Client: What is the target, what is the starting design, and how does one sit on the other?

Consultant: The target is the N-terminal domain of the co-chaperone DjlA from a Bacteroidota bacterium. The binder is a 69-residue, three-helix miniprotein. Everything here is computed: the structures and the predicted binding come from a model's scoring of the interface, and nothing is measured in a laboratory.

Target sequence: MNHWTKNHFLIYLYIVLAEADFNISKAEMKKIETKMKKHISNENEFHKIFDEAFDLFESQNDAAVADFMLHQASRLCGSKAEIDSIIKDLIEVAFADENESNEETLTLLNIKKILHSVC

Starting binder sequence: QREGSNLFPLLNKVVYLAKKRKEGKTKEIEKELKKAIEKAVKAIKSFLRKGEMSEEVASILFDWLKELQ

Co-folded model of the target and the binder:
């Protein structure tokens, strides 16, 4: 997965967060697409990247997910400021509607811990 | 449902109980937190033994669990 761009990694992280309650709803998919629109203007490219990231995530156990997040963050993120920006984006997706789940909130803290360990 | 989805639920329980302790420390919460940490440590050691988790990730998680203790 060394061909992954920051856009692949962001979408992967959104999938990890959204799958905390075991299904990506249409509403969650729309939030992810809207958030990524400023980075990926082509809808076909977005869905291609999403499908790639989703297929990887579905093939992984939780230990592999944790290792992958650490590895990609180390490769793609050169600063604490960039890690903080990614976490801010994830918070905005998680809390965009009024009914974020407790599982999403707790999963976000796990992601935050792993990503901050890079810097 | 993904196979082997048992690490994040264990970590989530530890984080939840650590937050509950911060709101009001009780003997019951402390006992449950200790149990949750022990289960998370056991799971991480199992992943390490099976070669499914790197020592780098495991070290980060062990340090985090110490902080939450």
């Amino acid at each position: 997965m060394n061909h992954w761009t920051k856009n692949h990694f962001l979408i992967y992280l959104y999938i990890v967060l959204a799958e905390a309650d075991f299904n990506i709803s249409k509403a969650e998919m729309k939030k992810i697409e809207t958030k990524m629109k400023k980075h990926i203007s082509n809808e076909n490219e977005f869905h291609k990247i999403f499908d790639e990231a989703f297929d990887l995530f579905e093939s992984q156990n939780d230990a592999a997910v944790a290792d992958f997040m650490l590895h990609q963050a180390s490769r793609l993120c050169g600063s604490k400021a960039e890690i903080d920006s990614i976490i801010k984006d994830l918070i905005e997706v998680a809390f965009a509607d009024e009914n974020e789940s407790n599982e999403e909130t707790l999963t976000l803290l796990n992601i935050k811990k792993i990503l901050h360990s890079v810097c | 449902q993904r196979e082997g989805s048992n690490l994040f639920p264990l970590l989530n329980k530890v984080v939840y109980l650590a937050k509950k302790r911060k709101e009001g420390k009780t003997k019951e919460i402390e006992k449950e937190l200790k149990k949750a940490i022990e289960k998370a440590v056991k799971a991480i050691k199992s992943f390490l033994r099976k070669g499914e988790m790197s020592e780098e990730v495991a070290s980060i998680l062990f340090d985090w669990l110490k902080e939450l203790q």

In the modelled complex, the binder's N-terminal loop lies along target residues Phe57 to Asp62, where Arg2 forms a salt bridge with Asp62. Helix 1 places Phe8 against Val65, Met69 and Asn110, and Asn12 hydrogen-bonds with Glu103, Thr107 and Asn110. Helix 3 lays Val57, Ile60 and Trp64 across Leu70, Asn110, Lys113 and Ser117.

Client: I wonder if you could help me understand the effect of V15T on how well the binder recognises the target. Val15 is on helix 1, against the target's Leu106.

Consultant: Recognition is predicted to suffer, so the starting design remains the best. Thr15 still meets Leu106, but the binder's Phe8 and Leu11 both lose contact with Asn110. Those losses may matter more than the added polarity at position 15.

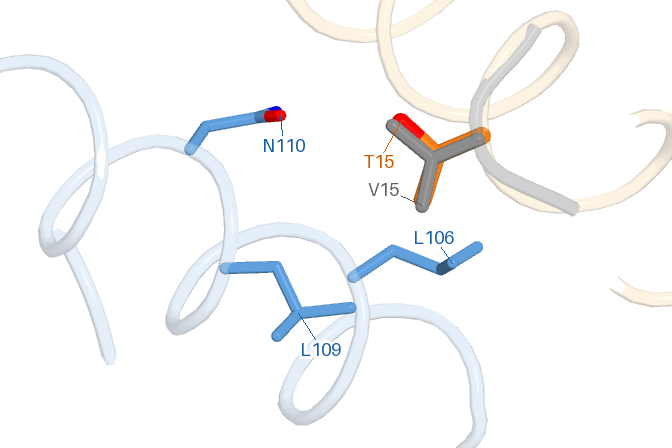
V15T, with the old side chain in gray, the new one in orange and target residues Leu106, Leu109 and Asn110 in blue. The close-ups each come from a single predicted structure, whose polar contacts are dashed; the text goes by what most predictions agree on, which may be fewer bonds.

Client: How does the E56V substitution alter the interaction? Glu56 is on helix 3, beside the target's Leu70.

Consultant: It leaves the predicted interaction essentially unaltered, and the substitution is not carried forward. Val56 keeps the contact with Leu70. It suits that nonpolar neighbour better on paper, but the spot may be too marginal for this to count.

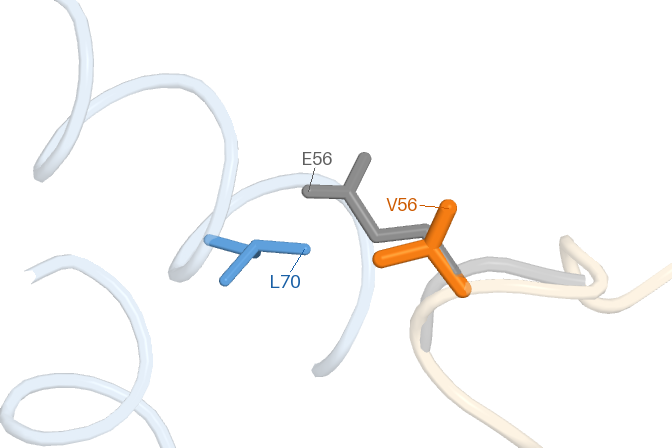
E56V beside target residue Leu70.

Client: Is binding gained or reduced with S54A and I60V together? Ser54 hydrogen-bonds to the target's Asp67 through both backbone and side chain, while Ile60 touches Leu70 and Ser117.

Consultant: Reduced, according to the prediction, so the starting design stays in place. Ala54 keeps only the backbone hydrogen bond to Asp67, and Val60, a smaller side chain, keeps Ser117 but loses Leu70. Either loss could contribute, and this candidate cannot separate them.

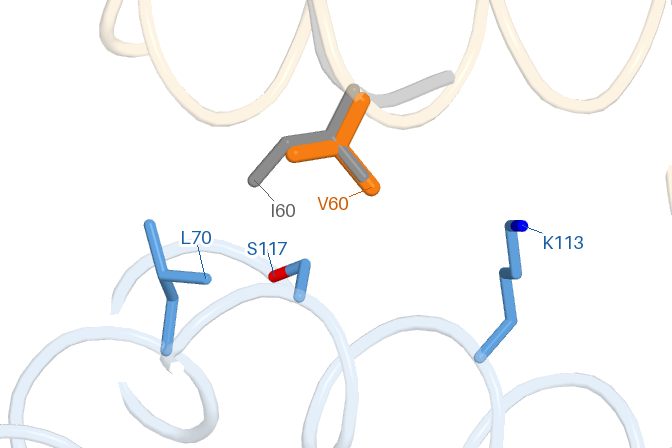
I60V, with target residues Leu70, Lys113 and Ser117.

Client: Does E3P hurt the binder's binding? Glu3 is in the N-terminal loop, near the target's Gln60 and Asn61 but without firm contact.

Consultant: No, it is predicted to help, and E3P becomes part of the best design so far. Pro3 sits just as loosely near Gln60 and Asn61, so the contacts don't explain the gain. One possibility is that it helps to remove a negative charge close to the target's acidic Glu58 and Asp62.

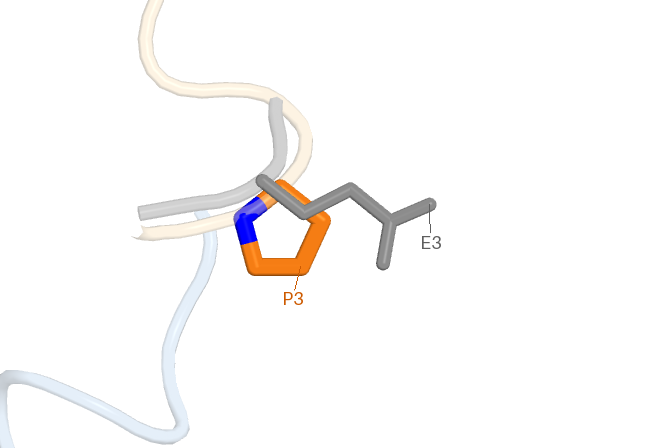
E3P in the N-terminal loop, with no target residue close enough to be drawn.

Client: What does L7P do to recognition? Leu7, at the start of helix 1, packs against the target's Asp62 and hydrogen-bonds to it through its backbone.

Consultant: Recognition is predicted to suffer badly, and Leu7 is kept. The model no longer places residue 7 reliably. Proline restricts the backbone and limits its hydrogen bonding, a likely handicap where the backbone itself holds Asp62.

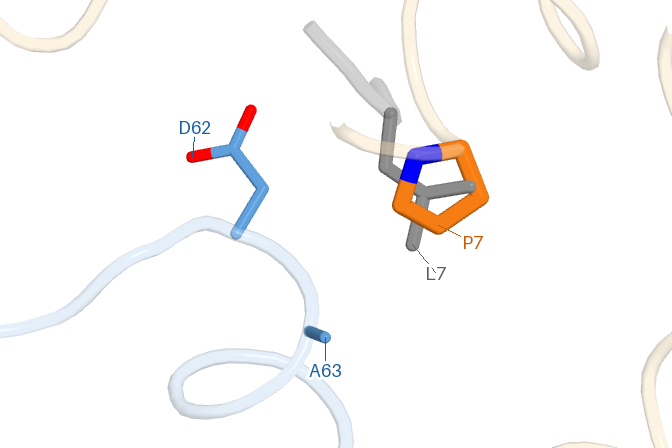
L7P, with target residues Asp62 and Ala63.

Client: How is the interaction altered by N6S plus W64A? Asn6 has a backbone hydrogen bond to the target's Asp62, and Trp64 lies over Leu109, Asn110 and Lys113.

Consultant: It is greatly diminished in the prediction, so neither substitution is kept. Ser6 is merely near Asp62, Ala64 retains only Lys113, and Phe8 loses Met69 and Asn110. Replacing a large aromatic side chain with a methyl group probably gives up much contact, though the two changes are not separated here.

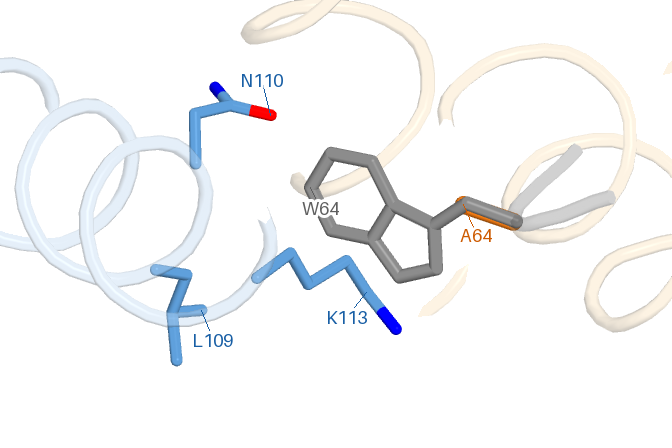
W64A, with target residues Leu109, Asn110 and Lys113.

Client: Is binding gained or reduced with G4D? Gly4 pairs backbone to backbone with the target's Asp62.

Consultant: Neither; predicted binding is about the same, and Gly4 stays. Asp4 lies near Asn61 and Asp62 without the hydrogen bond, while Pro3 now touches Ser59, Gln60 and Asn61. Those new contacts may offset the lost one.

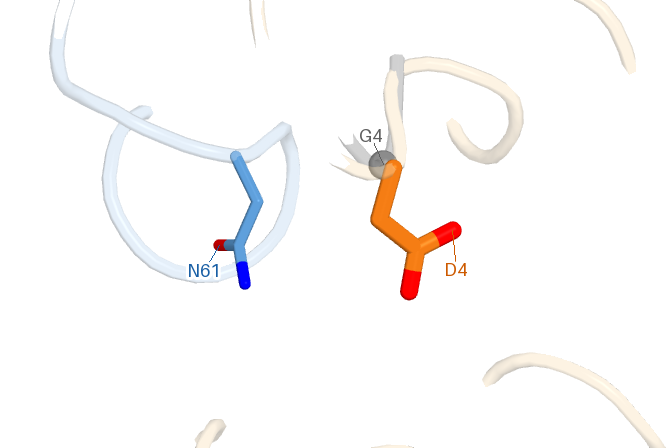
G4D, with target residue Asn61.

Client: Does combining G4D with W64A hurt binding? The old residues are again Gly4, paired with Asp62, and Trp64, over Leu109, Asn110 and Lys113.

Consultant: Yes, the prediction is far worse, and the best design so far is unchanged. Asp4 keeps the backbone pairing this time, and Pro3 gains Gln60 and Asn61, but Ala64 is left only near Lys113. Since G4D alone is neutral, the loss points to W64A, probably through the missing bulk.

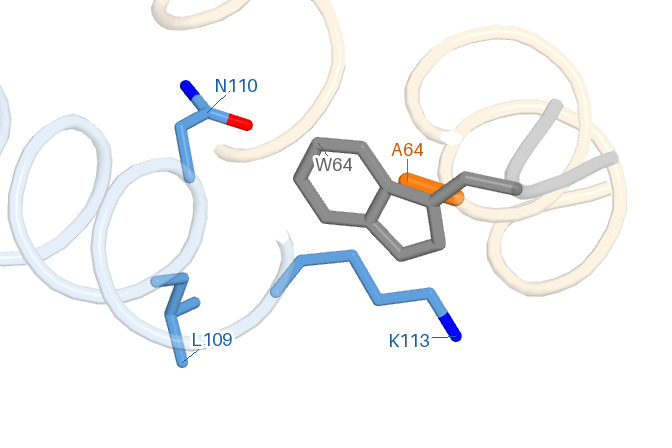
W64A from the pair with G4D, with target residues Leu109, Asn110 and Lys113.

Client: I'd like to understand V57L. Val57, on helix 3, packs against the target's Ala66, Asp67 and Leu70.

Consultant: Predicted recognition looks essentially the same, so Val57 stays. Leu57 keeps Ala66 and Asp67 but not Leu70. Elsewhere, Gly4 loses its pairing with Asp62, Phe8 loses Met69 and Asn12 loses Thr107, while Pro3 gains Ser59, Gln60 and Asn61. Gains and losses may roughly cancel.

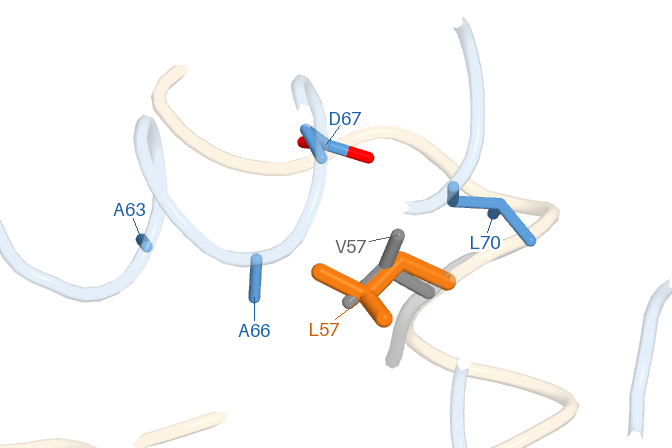
V57L, with target residues Ala63, Ala66, Asp67 and Leu70.

Client: How does E56K alter the interaction, given that Glu56 rests on Leu70?

Consultant: It leaves the predicted interaction unaltered, and Glu56 is retained. Lys56 also rests on Leu70. Acidic, nonpolar and basic side chains all give much the same result here, which suggests that charge matters little at this position.

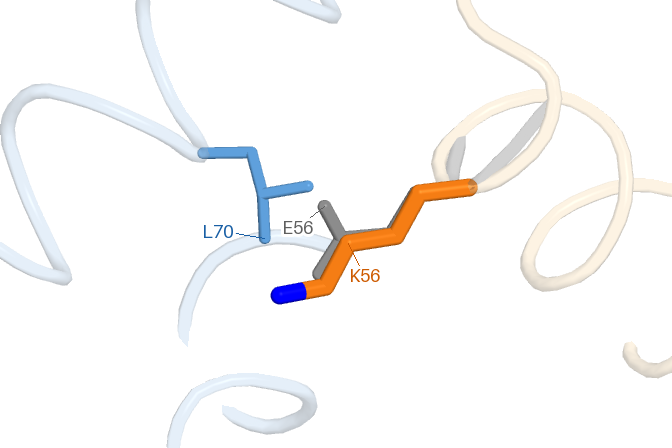
E56K beside target residue Leu70.

Client: Is binding gained or reduced when V15T returns alongside W64R? Val15 touches Leu106; Trp64 covers Leu109, Asn110 and Lys113.

Consultant: Gained, by the model's estimate, and both substitutions join E3P in the best design so far. Thr15 keeps Leu106 and Arg64 keeps only Lys113, despite the like charges. Phe8 trades Asn110 for Ala66, and Ile60 adds Lys113 and Ile114. That extra contact around Ile60 may be what helps, but the pair must share the credit.

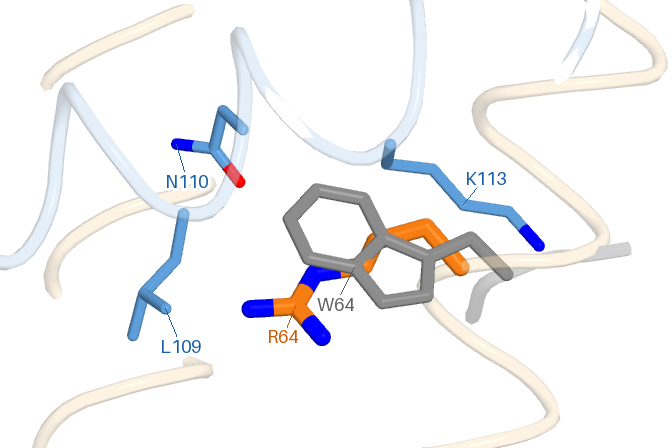
W64R, with target residues Leu109, Asn110 and Lys113.

Client: Does S5K with N6S hurt binding? Both old residues are near the target's Asp62 without firm contact.

Consultant: Yes, predicted binding is worse, and neither is adopted. Lys5 reaches Phe22 and Ser6 stays loosely near Asp62, but the binder's Asp63 loses its salt bridge with the target's Lys113. That lost charge pairing may be part of the cost.

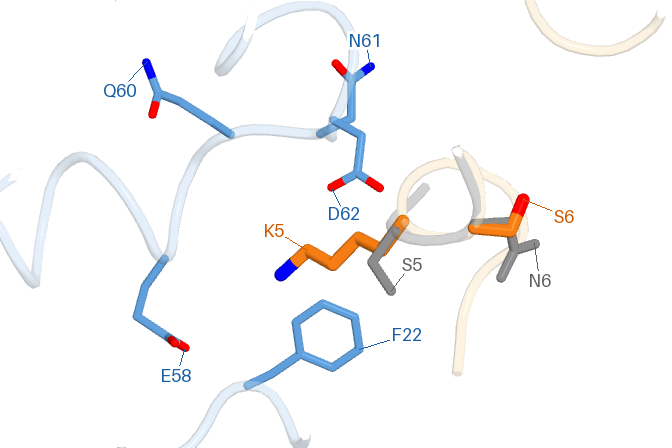
S5K and N6S, with target residues Phe22, Glu58, Gln60, Asn61 and Asp62.

Client: What happens to recognition with R2N and E52Q? Arg2 packs on Phe57 and Glu58, bonds to the backbone of Gln60 and forms a salt bridge with Asp62. Glu52 is only near Asn61, Ala63, Ala64 and Asp67.

Consultant: Recognition is predicted to suffer severely, so both old residues stay. Asn2 has no steady contact with the target, and Gln52 remains loosely near Ala63 and Asp67. Gly4's pairing with Asp62 and Asp63's salt bridge with Lys113 also go, although Ser5 gains a hydrogen bond to Asp62's backbone. Asn is uncharged, so it cannot replace Arg2's salt bridge, a likely contributor.

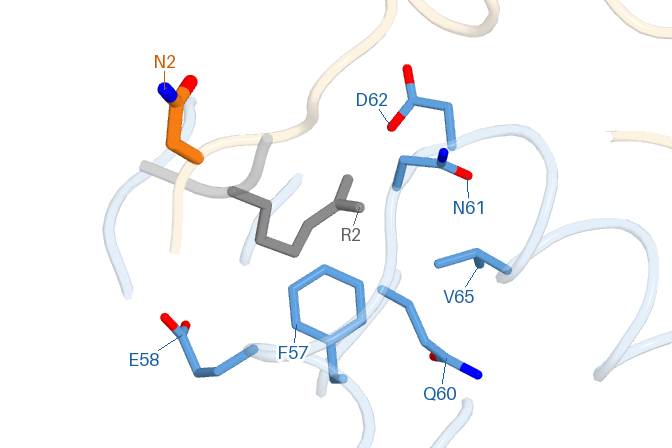
R2N, with target residues Phe57, Glu58, Gln60, Asn61, Asp62 and Val65.

Client: And how do R2K and F47W together alter the interaction? Arg2 has the contacts just described, and Phe47, on helix 2, packs against the target's Ala63.

Consultant: It is greatly diminished in the prediction, and the best design so far stands. Neither Lys2 nor Trp47 holds a steady target contact; Phe8 loses Ala66 and Asp63 loses Lys113. Lys2 keeps the positive charge, so charge alone seems insufficient, though the larger Trp47 may also be at fault.

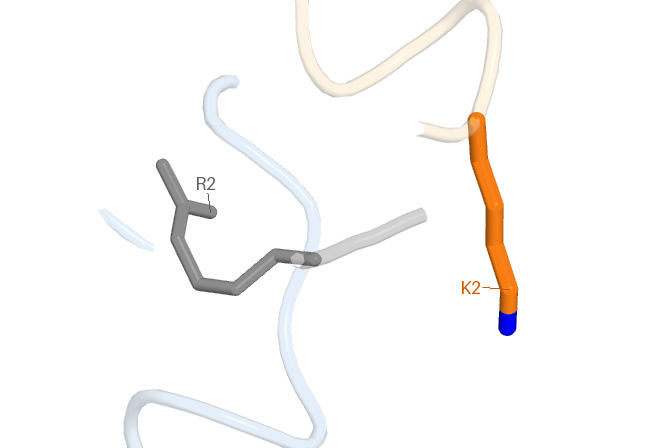
R2K, with the old binder laid onto the new pose and no target residue close enough to be drawn.

Client: Is binding gained or reduced with I60V and R64A? Ile60 now touches Leu70, Lys113, Ile114 and Ser117, and Arg64 packs on Lys113.

Consultant: Reduced, and by a wide margin, in the prediction; both are dropped. Val60 keeps only Ser117, and Ala64 is just near Lys113. Asn12 loses Glu103, and Asp63 loses its salt bridge. Two smaller side chains side by side probably leave too little contact, but their shares are unknown.

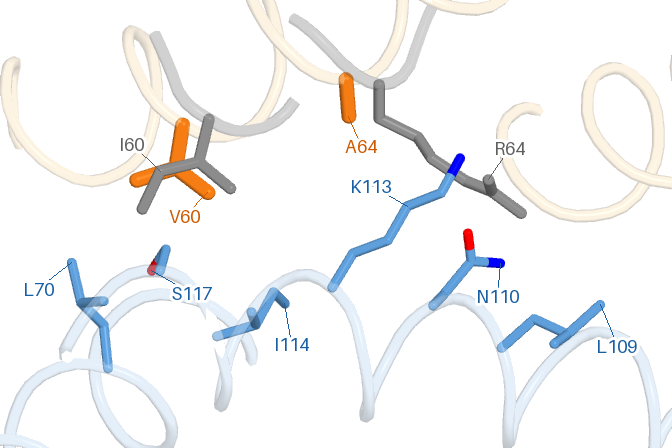
I60V and R64A, with target residues Leu70, Leu109, Asn110, Lys113, Ile114 and Ser117.

Client: Does N6S on its own hurt binding? Asn6 is loosely near Asp62.

Consultant: No, predicted binding is essentially unchanged, and Asn6 stays. Ser6 is just as loosely placed, and both side chains are polar, so little seems to change. This also points to S5K, or its pairing with N6S, as the source of the earlier loss.

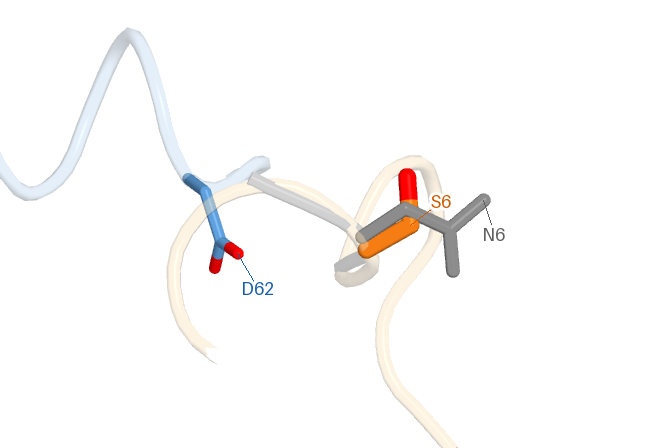
N6S, with target residue Asp62.

Client: Which design is best overall?

Consultant: The one carrying E3P, V15T and W64R, which is predicted to bind better than the starting design.

Final binder sequence: QRPGSNLFPLLNKVTYLAKKRKEGKTKEIEKELKKAIEKAVKAIKSFLRKGEMSEEVASILFDRLKELQ

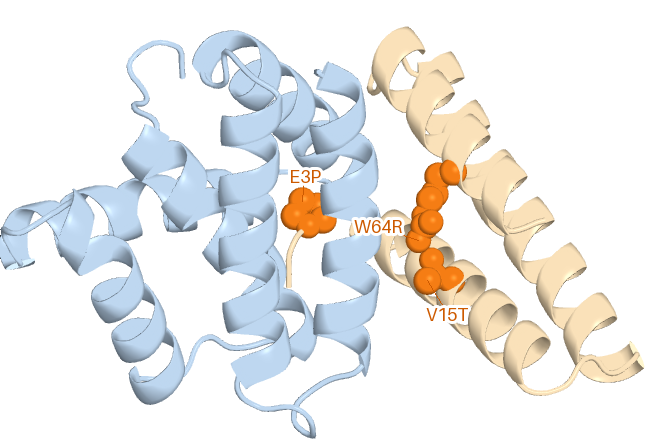
The whole final complex, with the target in pale blue, the binder in pale orange and the side chains that differ from the start as orange spheres.

Client: What, then, does this target want from a binder?

Consultant: The predictions favor a positively charged anchor at the target's acidic Asp62: Arg2, since neither Asn nor Lys holds there, although each was tested with a second change. Pro is favored at position 3, and Leu rather than Pro at position 7. Along helix 1, Phe8 supplies nonpolar contact and Asn12 polar contact. Position 15 depends on context: Thr is unfavorable alone but acceptable beside W64R.

On helix 3, position 60 appears to want the full size of Ile, as Val accompanies a loss both times, never alone. Position 64 needs a long or bulky side chain, Trp or Arg; Ala is best avoided. Acidic residues at 63 and 67 suit the target's Lys113. Positions 4, 6, 56 and 57 tolerate the single changes tried, so they offer freedom more than gain.